Target, the nucleoid-associated protein H4K34_03115 from Croceimicrobium: MFGNIKDMMGKLQEAQAQAKDMKDRLEQIEIKESFQGIEIVINGNRKLRDLKIDPALAQDAEELEDKLLLALNKALEKAEALHDAEMKKMASGMMPGLDMFN

Starting design, an 87-residue minibinder: PSFRERVVRAVDTGDEERIRAAIRDARRLAEENRKKVLISGTRALIADALAYMLSLLEGGGSPADEKEYAEVSHFTKHLLNYLDLLQ

The site is largely helical and rich in methionine. Binder helix 4 lies along the target's stretch from I5 to K23, while helix 3 meets target F2 and F101. Helix 2 and the following loop face a more charged patch around target E80, D84 and K88.

All structures and effects described here are a structural model's predictions, plausible but untested by experiment. Each design makes several swaps in the parent, the best design so far. Residues belong to the binder unless assigned to the target.

## Design 1

What happens when E31K and L38K add lysines to helices 2 and 3, and L86A shortens a side chain on helix 4?

Result: The modelled interface deteriorates sharply, and the binder has no reliable placement. In the parent, E31 rests against target K88, L38 grazes target M95 and L98, and L86 packs against target M87. Lysines may be unwelcome beside a positive charge and greasy side chains, while alanine offers less surface than leucine.

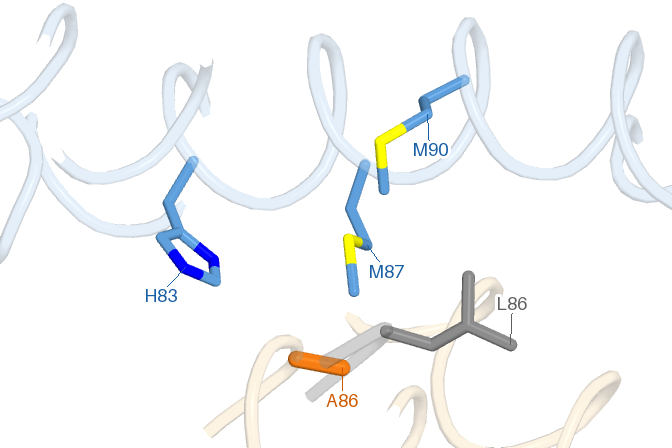
L86A near target H83, M87 and M90, with the old side chain gray, the new one orange and target residues blue. These views use one predicted model apiece and draw its polar contacts as dashes; the text goes by what most predictions agree on, which may be fewer bonds.

## Design 2

How does the binder fare with E31Q, L38F and, on helix 4, F75Q?

Result: It is a much poorer predicted binder, with its position left uncertain. The parent's F75 sits among target F2, I5, M8, M9 and L12. Polar glutamine seems a poor substitute for a ring in that hydrophobic cluster, though the lost charge at 31 or added bulk at 38 could contribute.

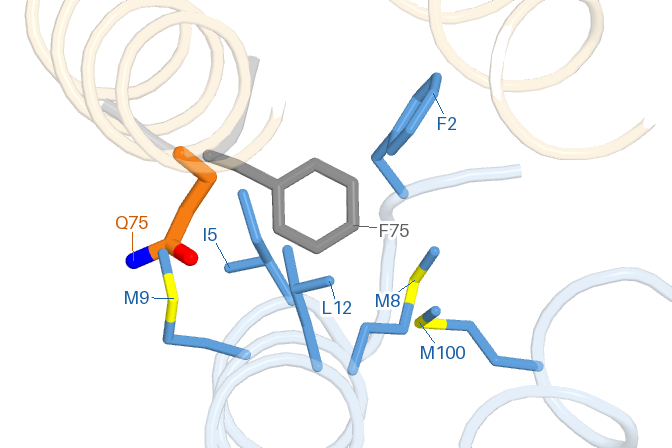
F75Q, overlaid on the parent's pose, with target F2, I5, M8, M9, L12 and M100.

## Design 3

Suppose E31I accompanies two glutamates on helix 4, F75E and Y82E. What follows?

Result: The predicted effect is strongly negative, and no dependable complex emerges. Like F75, Y82 covers mostly nonpolar surface: target L12, A15, Q16, A19 and F101. Burying a carboxylate costs it its surrounding water, and neither patch offers a positive partner in return, which may explain the loss.

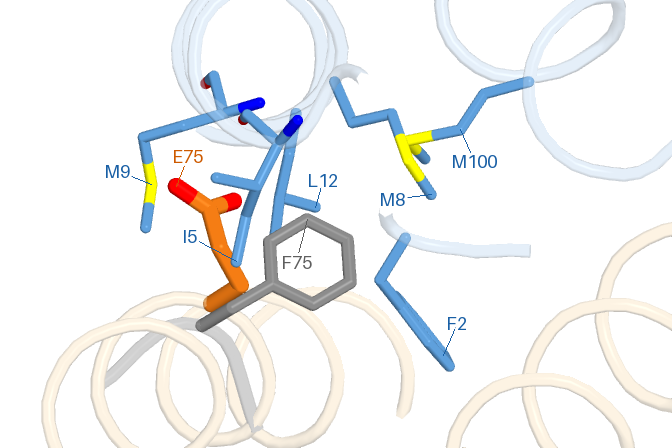
F75E, superposed on the parent's pose, among target F2, I5, M8, M9, L12 and M100.

## Design 4

What do A49I on helix 3, and H74F and N81Q on helix 4, do together?

Result: The modelled interface deteriorates, and the pose becomes doubtful. A49 lies against target F2, H74 touches target M9, and N81 hydrogen-bonds to target Q16. All three replacements are larger, so crowding is one possible reason.

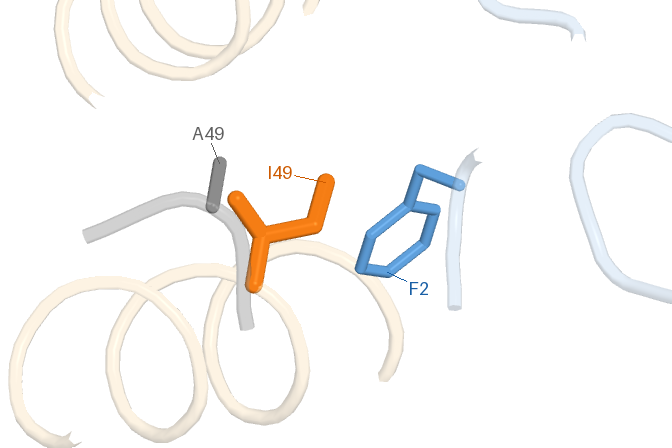
A49I beside target F2.

## Design 5

Which way does the prediction move with E71N, H78V and Y82H, all on helix 4?

Result: This is a far poorer predicted binder, which the model cannot place with certainty. E71 only brushes target I5, but H78 packs against target M9, L12 and Q16 and hydrogen-bonds to that glutamine. Valine has no side-chain group for such bonding, and histidine at 82 supplies a smaller, more polar ring. Either could matter.

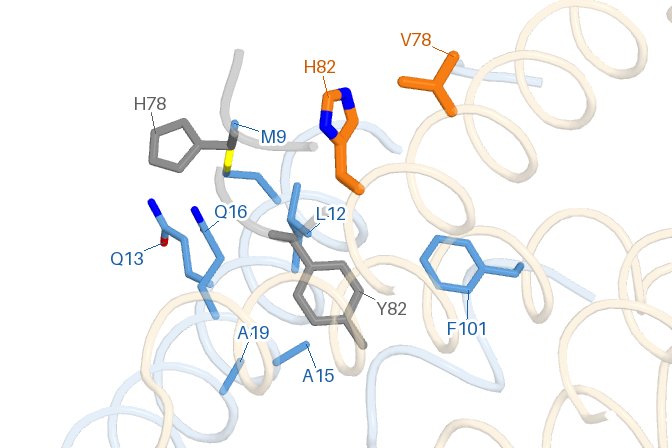
Y82H and H78V, overlaid on the parent's pose, near target M9, L12, Q16 and F101.

## Design 6

What comes of K35A in the loop before helix 3, combined with Y82R and L86F?

Result: The modelled interface deteriorates greatly, leaving no trustworthy pose. Alanine cannot make K35's salt bridges to target E80 and D84 or its hydrogen bond to target H83. Meanwhile, arginine brings charge to Y82's nonpolar patch, and phenylalanine adds bulk where L86 meets target M87. These effects cannot be separated here.

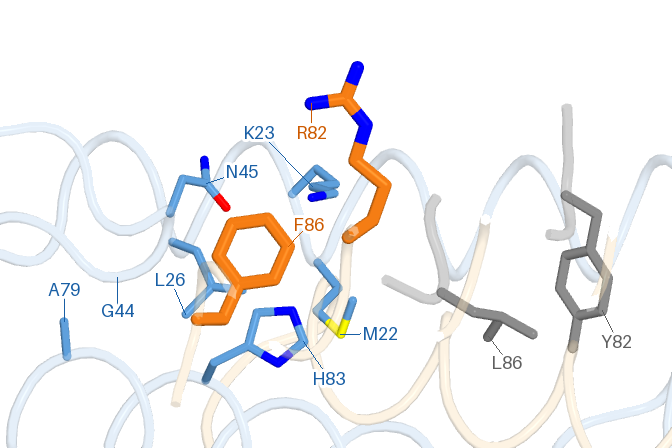
Y82R and L86F, superposed on the parent's pose, with target M22, K23, L26 and H83.

## Design 7

How do Y52F on helix 3, and P63A and H78Q on helix 4, affect the complex?

Result: The predicted effect is negative. F52 still packs against target F2, and position 63 makes no lasting contact either way. Q78 keeps the hydrogen bonds to target Q16 and the contact with target M9, but loses histidine's packing against target L12 and Q16. H74 and N81 also lose their contacts, while L38 gains one with target A91. Looser packing along helix 4 is a plausible cause.

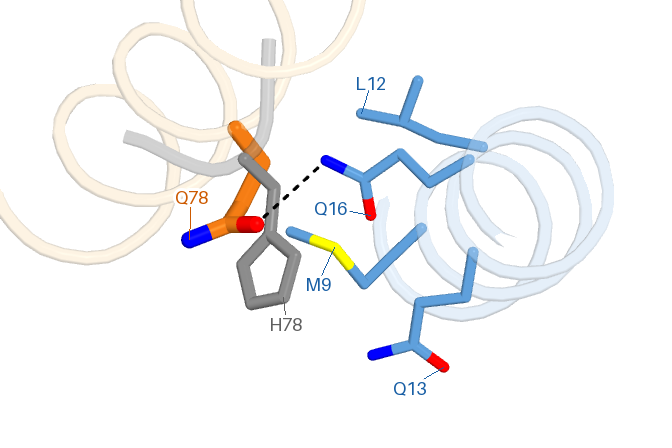
H78Q with target M9, L12, Q13 and Q16.

## Design 8

What if A49W and H78R introduce larger side chains while Y82V introduces a smaller one?

Result: The predicted effect is heavily negative, with no clear binding arrangement. Tryptophan may not fit where alanine meets target F2, and arginine puts a charge near target M9 and L12. Valine is hydrophobic, but it is short and favors helices less than most nonpolar residues, so it may cover Y82's patch poorly.

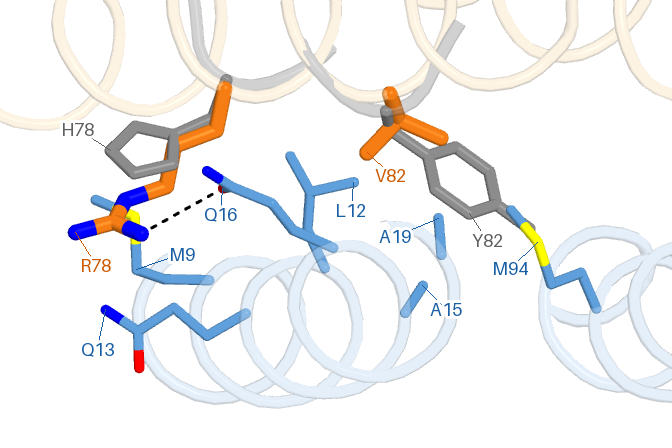
H78R and Y82V near target M9, L12, Q16 and A19.

## Design 9

Where do E31D, L79Q and Y82K take the design?

Result: They give a much poorer predicted binder whose placement is unresolved. Aspartate preserves the charge near target K88, with less reach. L79 and Y82 both pack against target L12, so replacing them with polar and charged residues probably deprives that leucine of nonpolar cover.

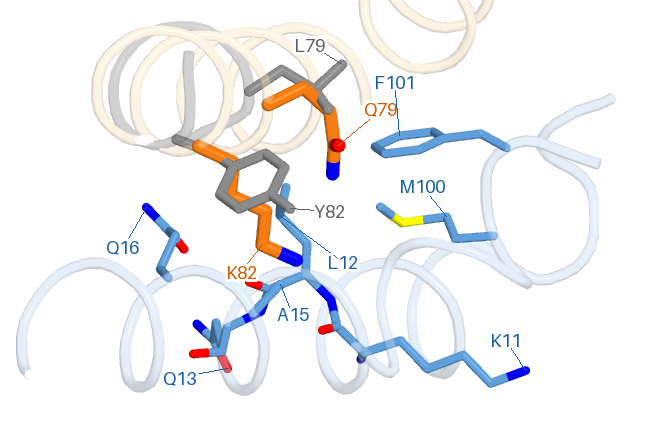
Y82K and L79Q, overlaid on the parent's pose, with target K11, L12, Q16 and F101.

## Design 10

What is the effect of R27Q and E31Q on helix 2, together with Y82R?

Result: The modelled interface deteriorates steeply, and the pose is unreliable. R27 has no persistent target contact, and E31 touches only target K88. Charge at the more extensively packed position 82 is the likelier problem, although that remains an inference.

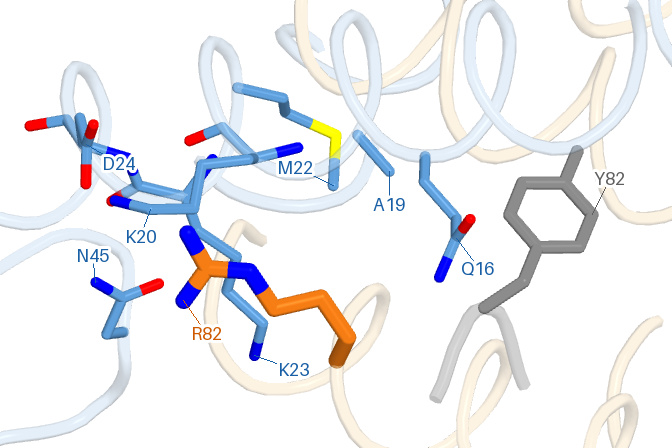
Y82R, superposed on the parent's pose, near target Q16, A19, K20 and K23.

## Design 11

How does Y82R fare alongside L38H and F75L?

Result: The predicted effect is again strongly negative, and the model settles on no convincing complex. Histidine makes position 38 more polar near target M95 and L98. Leucine keeps position 75 hydrophobic but may underfill the cluster around target F2. Because Y82R is present, this design cannot show whether leucine alone would serve.

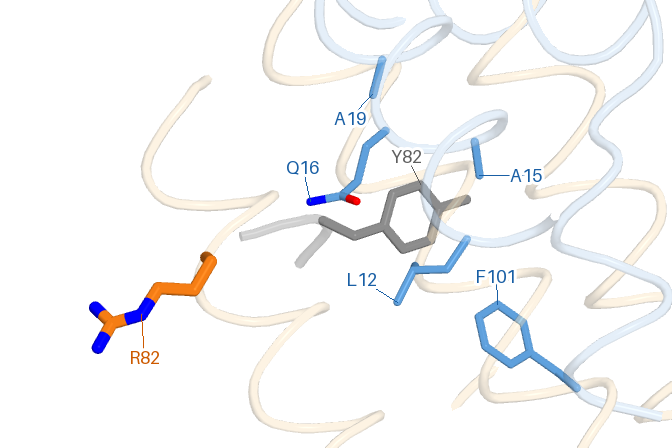
Y82R, overlaid on the parent's pose, with target L12, A15, Q16, A19 and F101.

## Design 12

What do R4A and R6K on helix 1, plus D65E on helix 4, bring?

Result: The modelled interface improves, and this design becomes the parent. None of the three positions holds a steady target contact before or after. Elsewhere, E32 no longer sits close to the like-charged target D84, which may ease some repulsion. The contacts do not otherwise explain the gain.

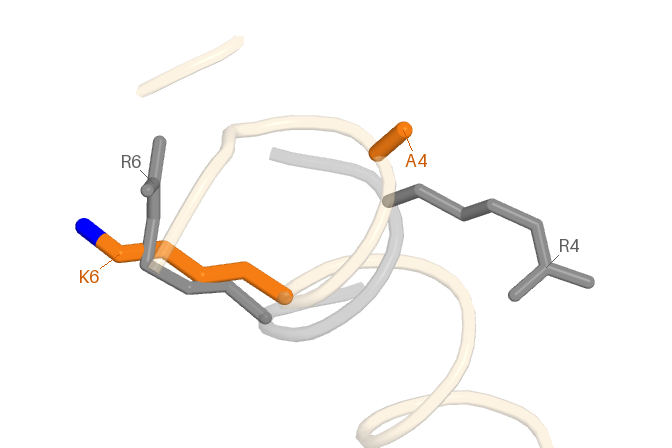
R4A and R6K, with the old binder overlaid on the new pose and no target residue near enough to draw.

## Design 13

What happens to the new parent with F75V, H78N and L86N, all on helix 4?

Result: It becomes a far poorer predicted binder and adopts a different pose. Where F75 contacts target F2, I5, M8, M9, L12 and F101, V75 meets target L12, Q13 and Q16. N78 packs only against target Q16, without histidine's hydrogen bonds, and N86 loses the contact with target M87. The smaller or more polar side chains seem unable to hold the helix in its former register.

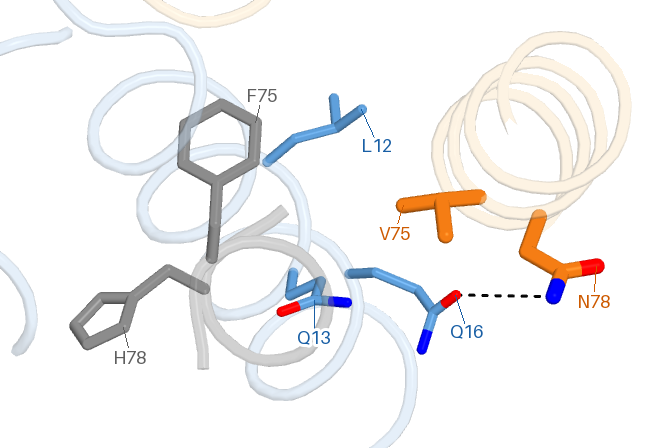
F75V and H78N with target L12, Q13 and Q16, the old binder overlaid on the new pose.

## Design 14

How does the complex respond to three hydrophobic swaps, G41W on helix 3 and E71M and D84I on helix 4?

Result: The modelled interface deteriorates severely, and the binder's position is uncertain. The original residues sit at the rim, making only glancing contact with target L98, I5 and K23, respectively. Tryptophan might crowd its neighbors, but such faint contacts do not explain the size of the loss.

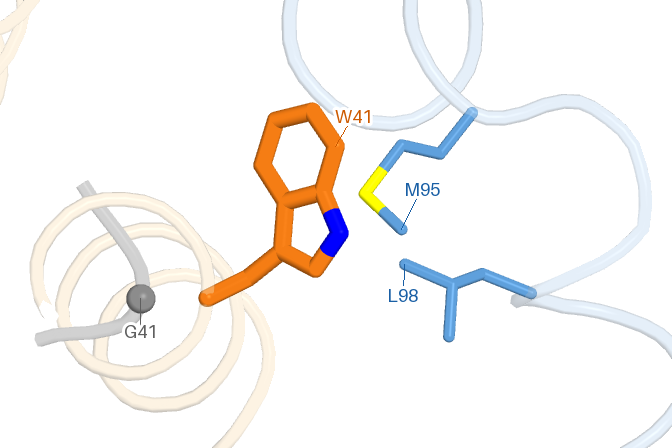
G41W near target M95 and L98.

## Design 15

What is the net effect of K35Y, H78S and Y82Q?

Result: Predicted binding is essentially unchanged, and the parent stays. Y35 gives up K35's contacts, including the salt bridges and an unfavorable approach to target R46. K36 now pairs with target E80, and L38 packs against target M90 and A91, while E31, V72 and N81 lose contacts.

S78 retains only the contact with target M9 and a backbone hydrogen bond involving target Q16. Q82 packs against target L12, A15, Q16 and F101 and hydrogen-bonds to the backbone of target Q16. Gains and losses appear to cancel, and neither K35 nor a ring at 82 is indispensable in this combination.

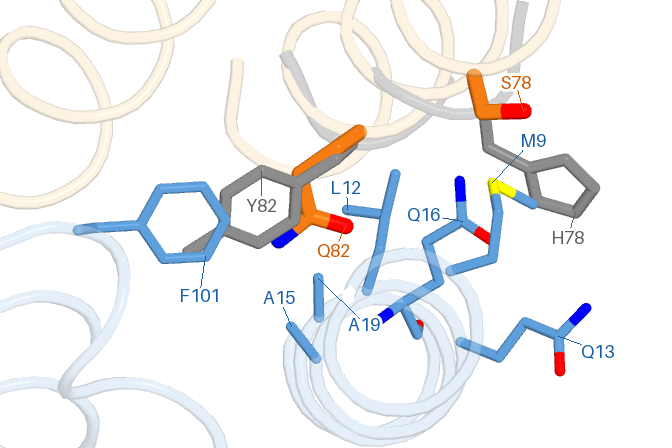
Y82Q and H78S with target M9, L12, A15, Q16 and F101.

## Design 16

What follows from V37F in the loop, L38M on helix 3 and L85S on helix 4?

Result: The predicted effect is very negative, with no credible pose. In the parent, V37 and L38 just skim target L98 and P96, whereas L85 packs against target Q16, A19 and K20. Serine would leave much of that surface uncovered, though the changes at 37 and 38 may share responsibility.

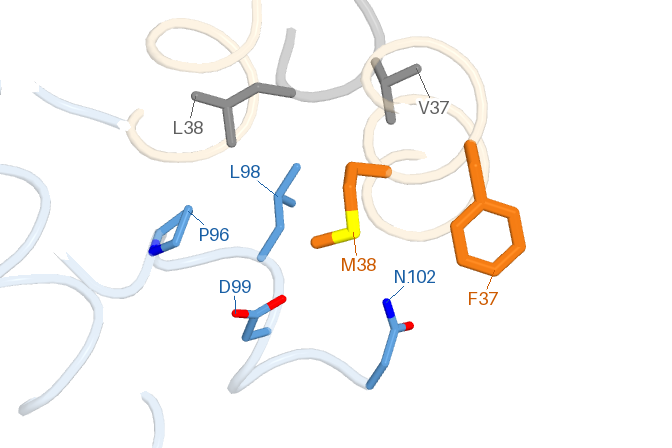
L38M and V37F, superposed on the parent's pose, near target P96, L98, D99 and N102.

## Design 17

How do K35G, G41R and Y82L work out together?

Result: This is a much better predicted binder and becomes the parent. R41 reaches the target's C-terminal tail, packing against its F101 and N102 and hydrogen-bonding to their backbone, where glycine only grazed target L98. L82 gives up tyrosine's contact with target A19, keeps target L12, A15 and Q16, and adds target F101.

G35 makes no steady contact. As in design 15, K36 pairs with target E80, L38 meets target M90 and A91, and E31 and V72 lose contacts. Since that design shares these shifts without improving, R41 and L82 are the likelier sources of the gain, though neither is tested alone.

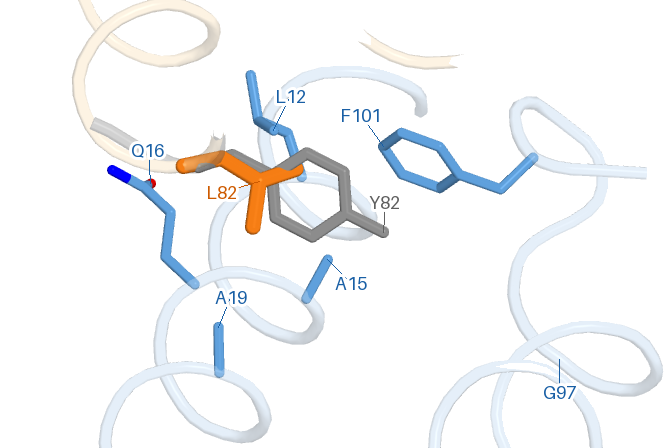
Y82L with target L12, A15, Q16, A19, G97 and F101.

## Design 18

What happens when R41K, L82V and L85K are made in this parent?

Result: The modelled interface deteriorates drastically, and the placement is no longer dependable. Lysine keeps the charge at 41 but lacks arginine's broad hydrogen-bonding group for the backbone of target F101 and N102. Valine has less reach toward target L12 and F101, and K85 brings a positive charge near target K20. Any of these could contribute.

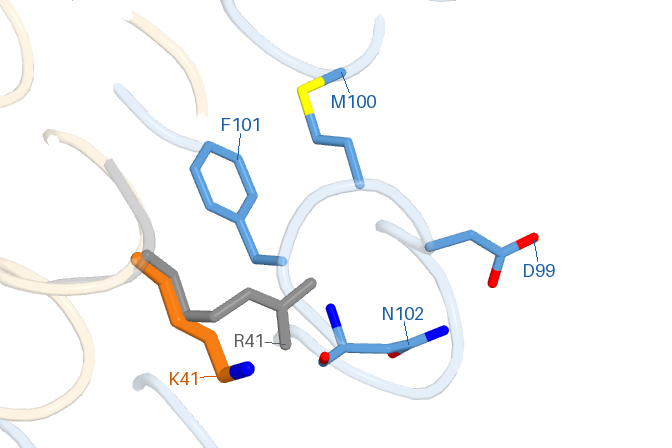
R41K, overlaid on the parent's pose, with target D99, M100, F101 and N102.

## The final design

Design 17 is the best overall, a far better predicted binder than the start, with a confidently modelled interface. It carries R4A, R6K and D65E from design 12, plus K35G, G41R and Y82L.

Final sequence: PSFAEKVVRAVDTGDEERIRAAIRDARRLAEENRGKVLISRTRALIADALAYMLSLLEGGGSPAEEKEYAEVSHFTKHLLNLLDLLQ

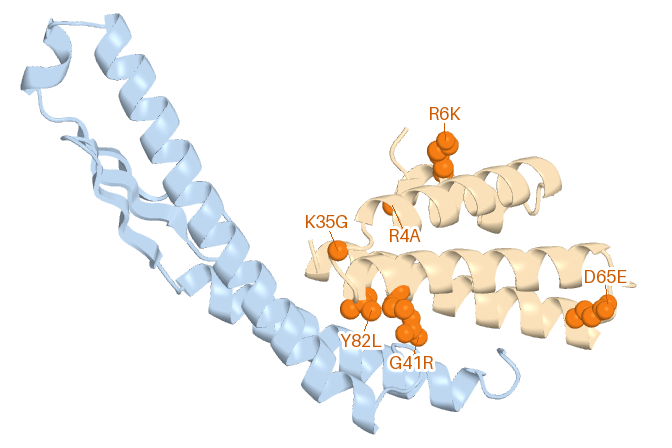
The whole final complex, with the target pale blue, the binder pale orange and side chains that differ from the start as orange spheres.

## What this target wants

The predictions favor a largely nonpolar face on helix 4. F75 fills the cluster of target F2, I5, M8, M9, L12 and M100, while L79, L82 and L85 continue along the target's helix from its L12 to K20. H78 and N81 supply hydrogen bonds to target Q16. Position 82 appears to suit an uncharged side chain with enough reach: leucine features in the best design, and tyrosine and glutamine are accommodated.

Around this core, the favored design has L45, a small A49 and Y52 against target F2, and L38, I39 and L86 against the patch around target M87 and M90. Arginine at 41 holds the backbone of the target's tail, and K36 provides a salt bridge to target E80.

The predictions disfavor designs that replace F75, put a charge, valine or histidine at 82, make 79 or 85 polar, or enlarge 49. Because every swap comes with others, these preferences are inferred from combinations.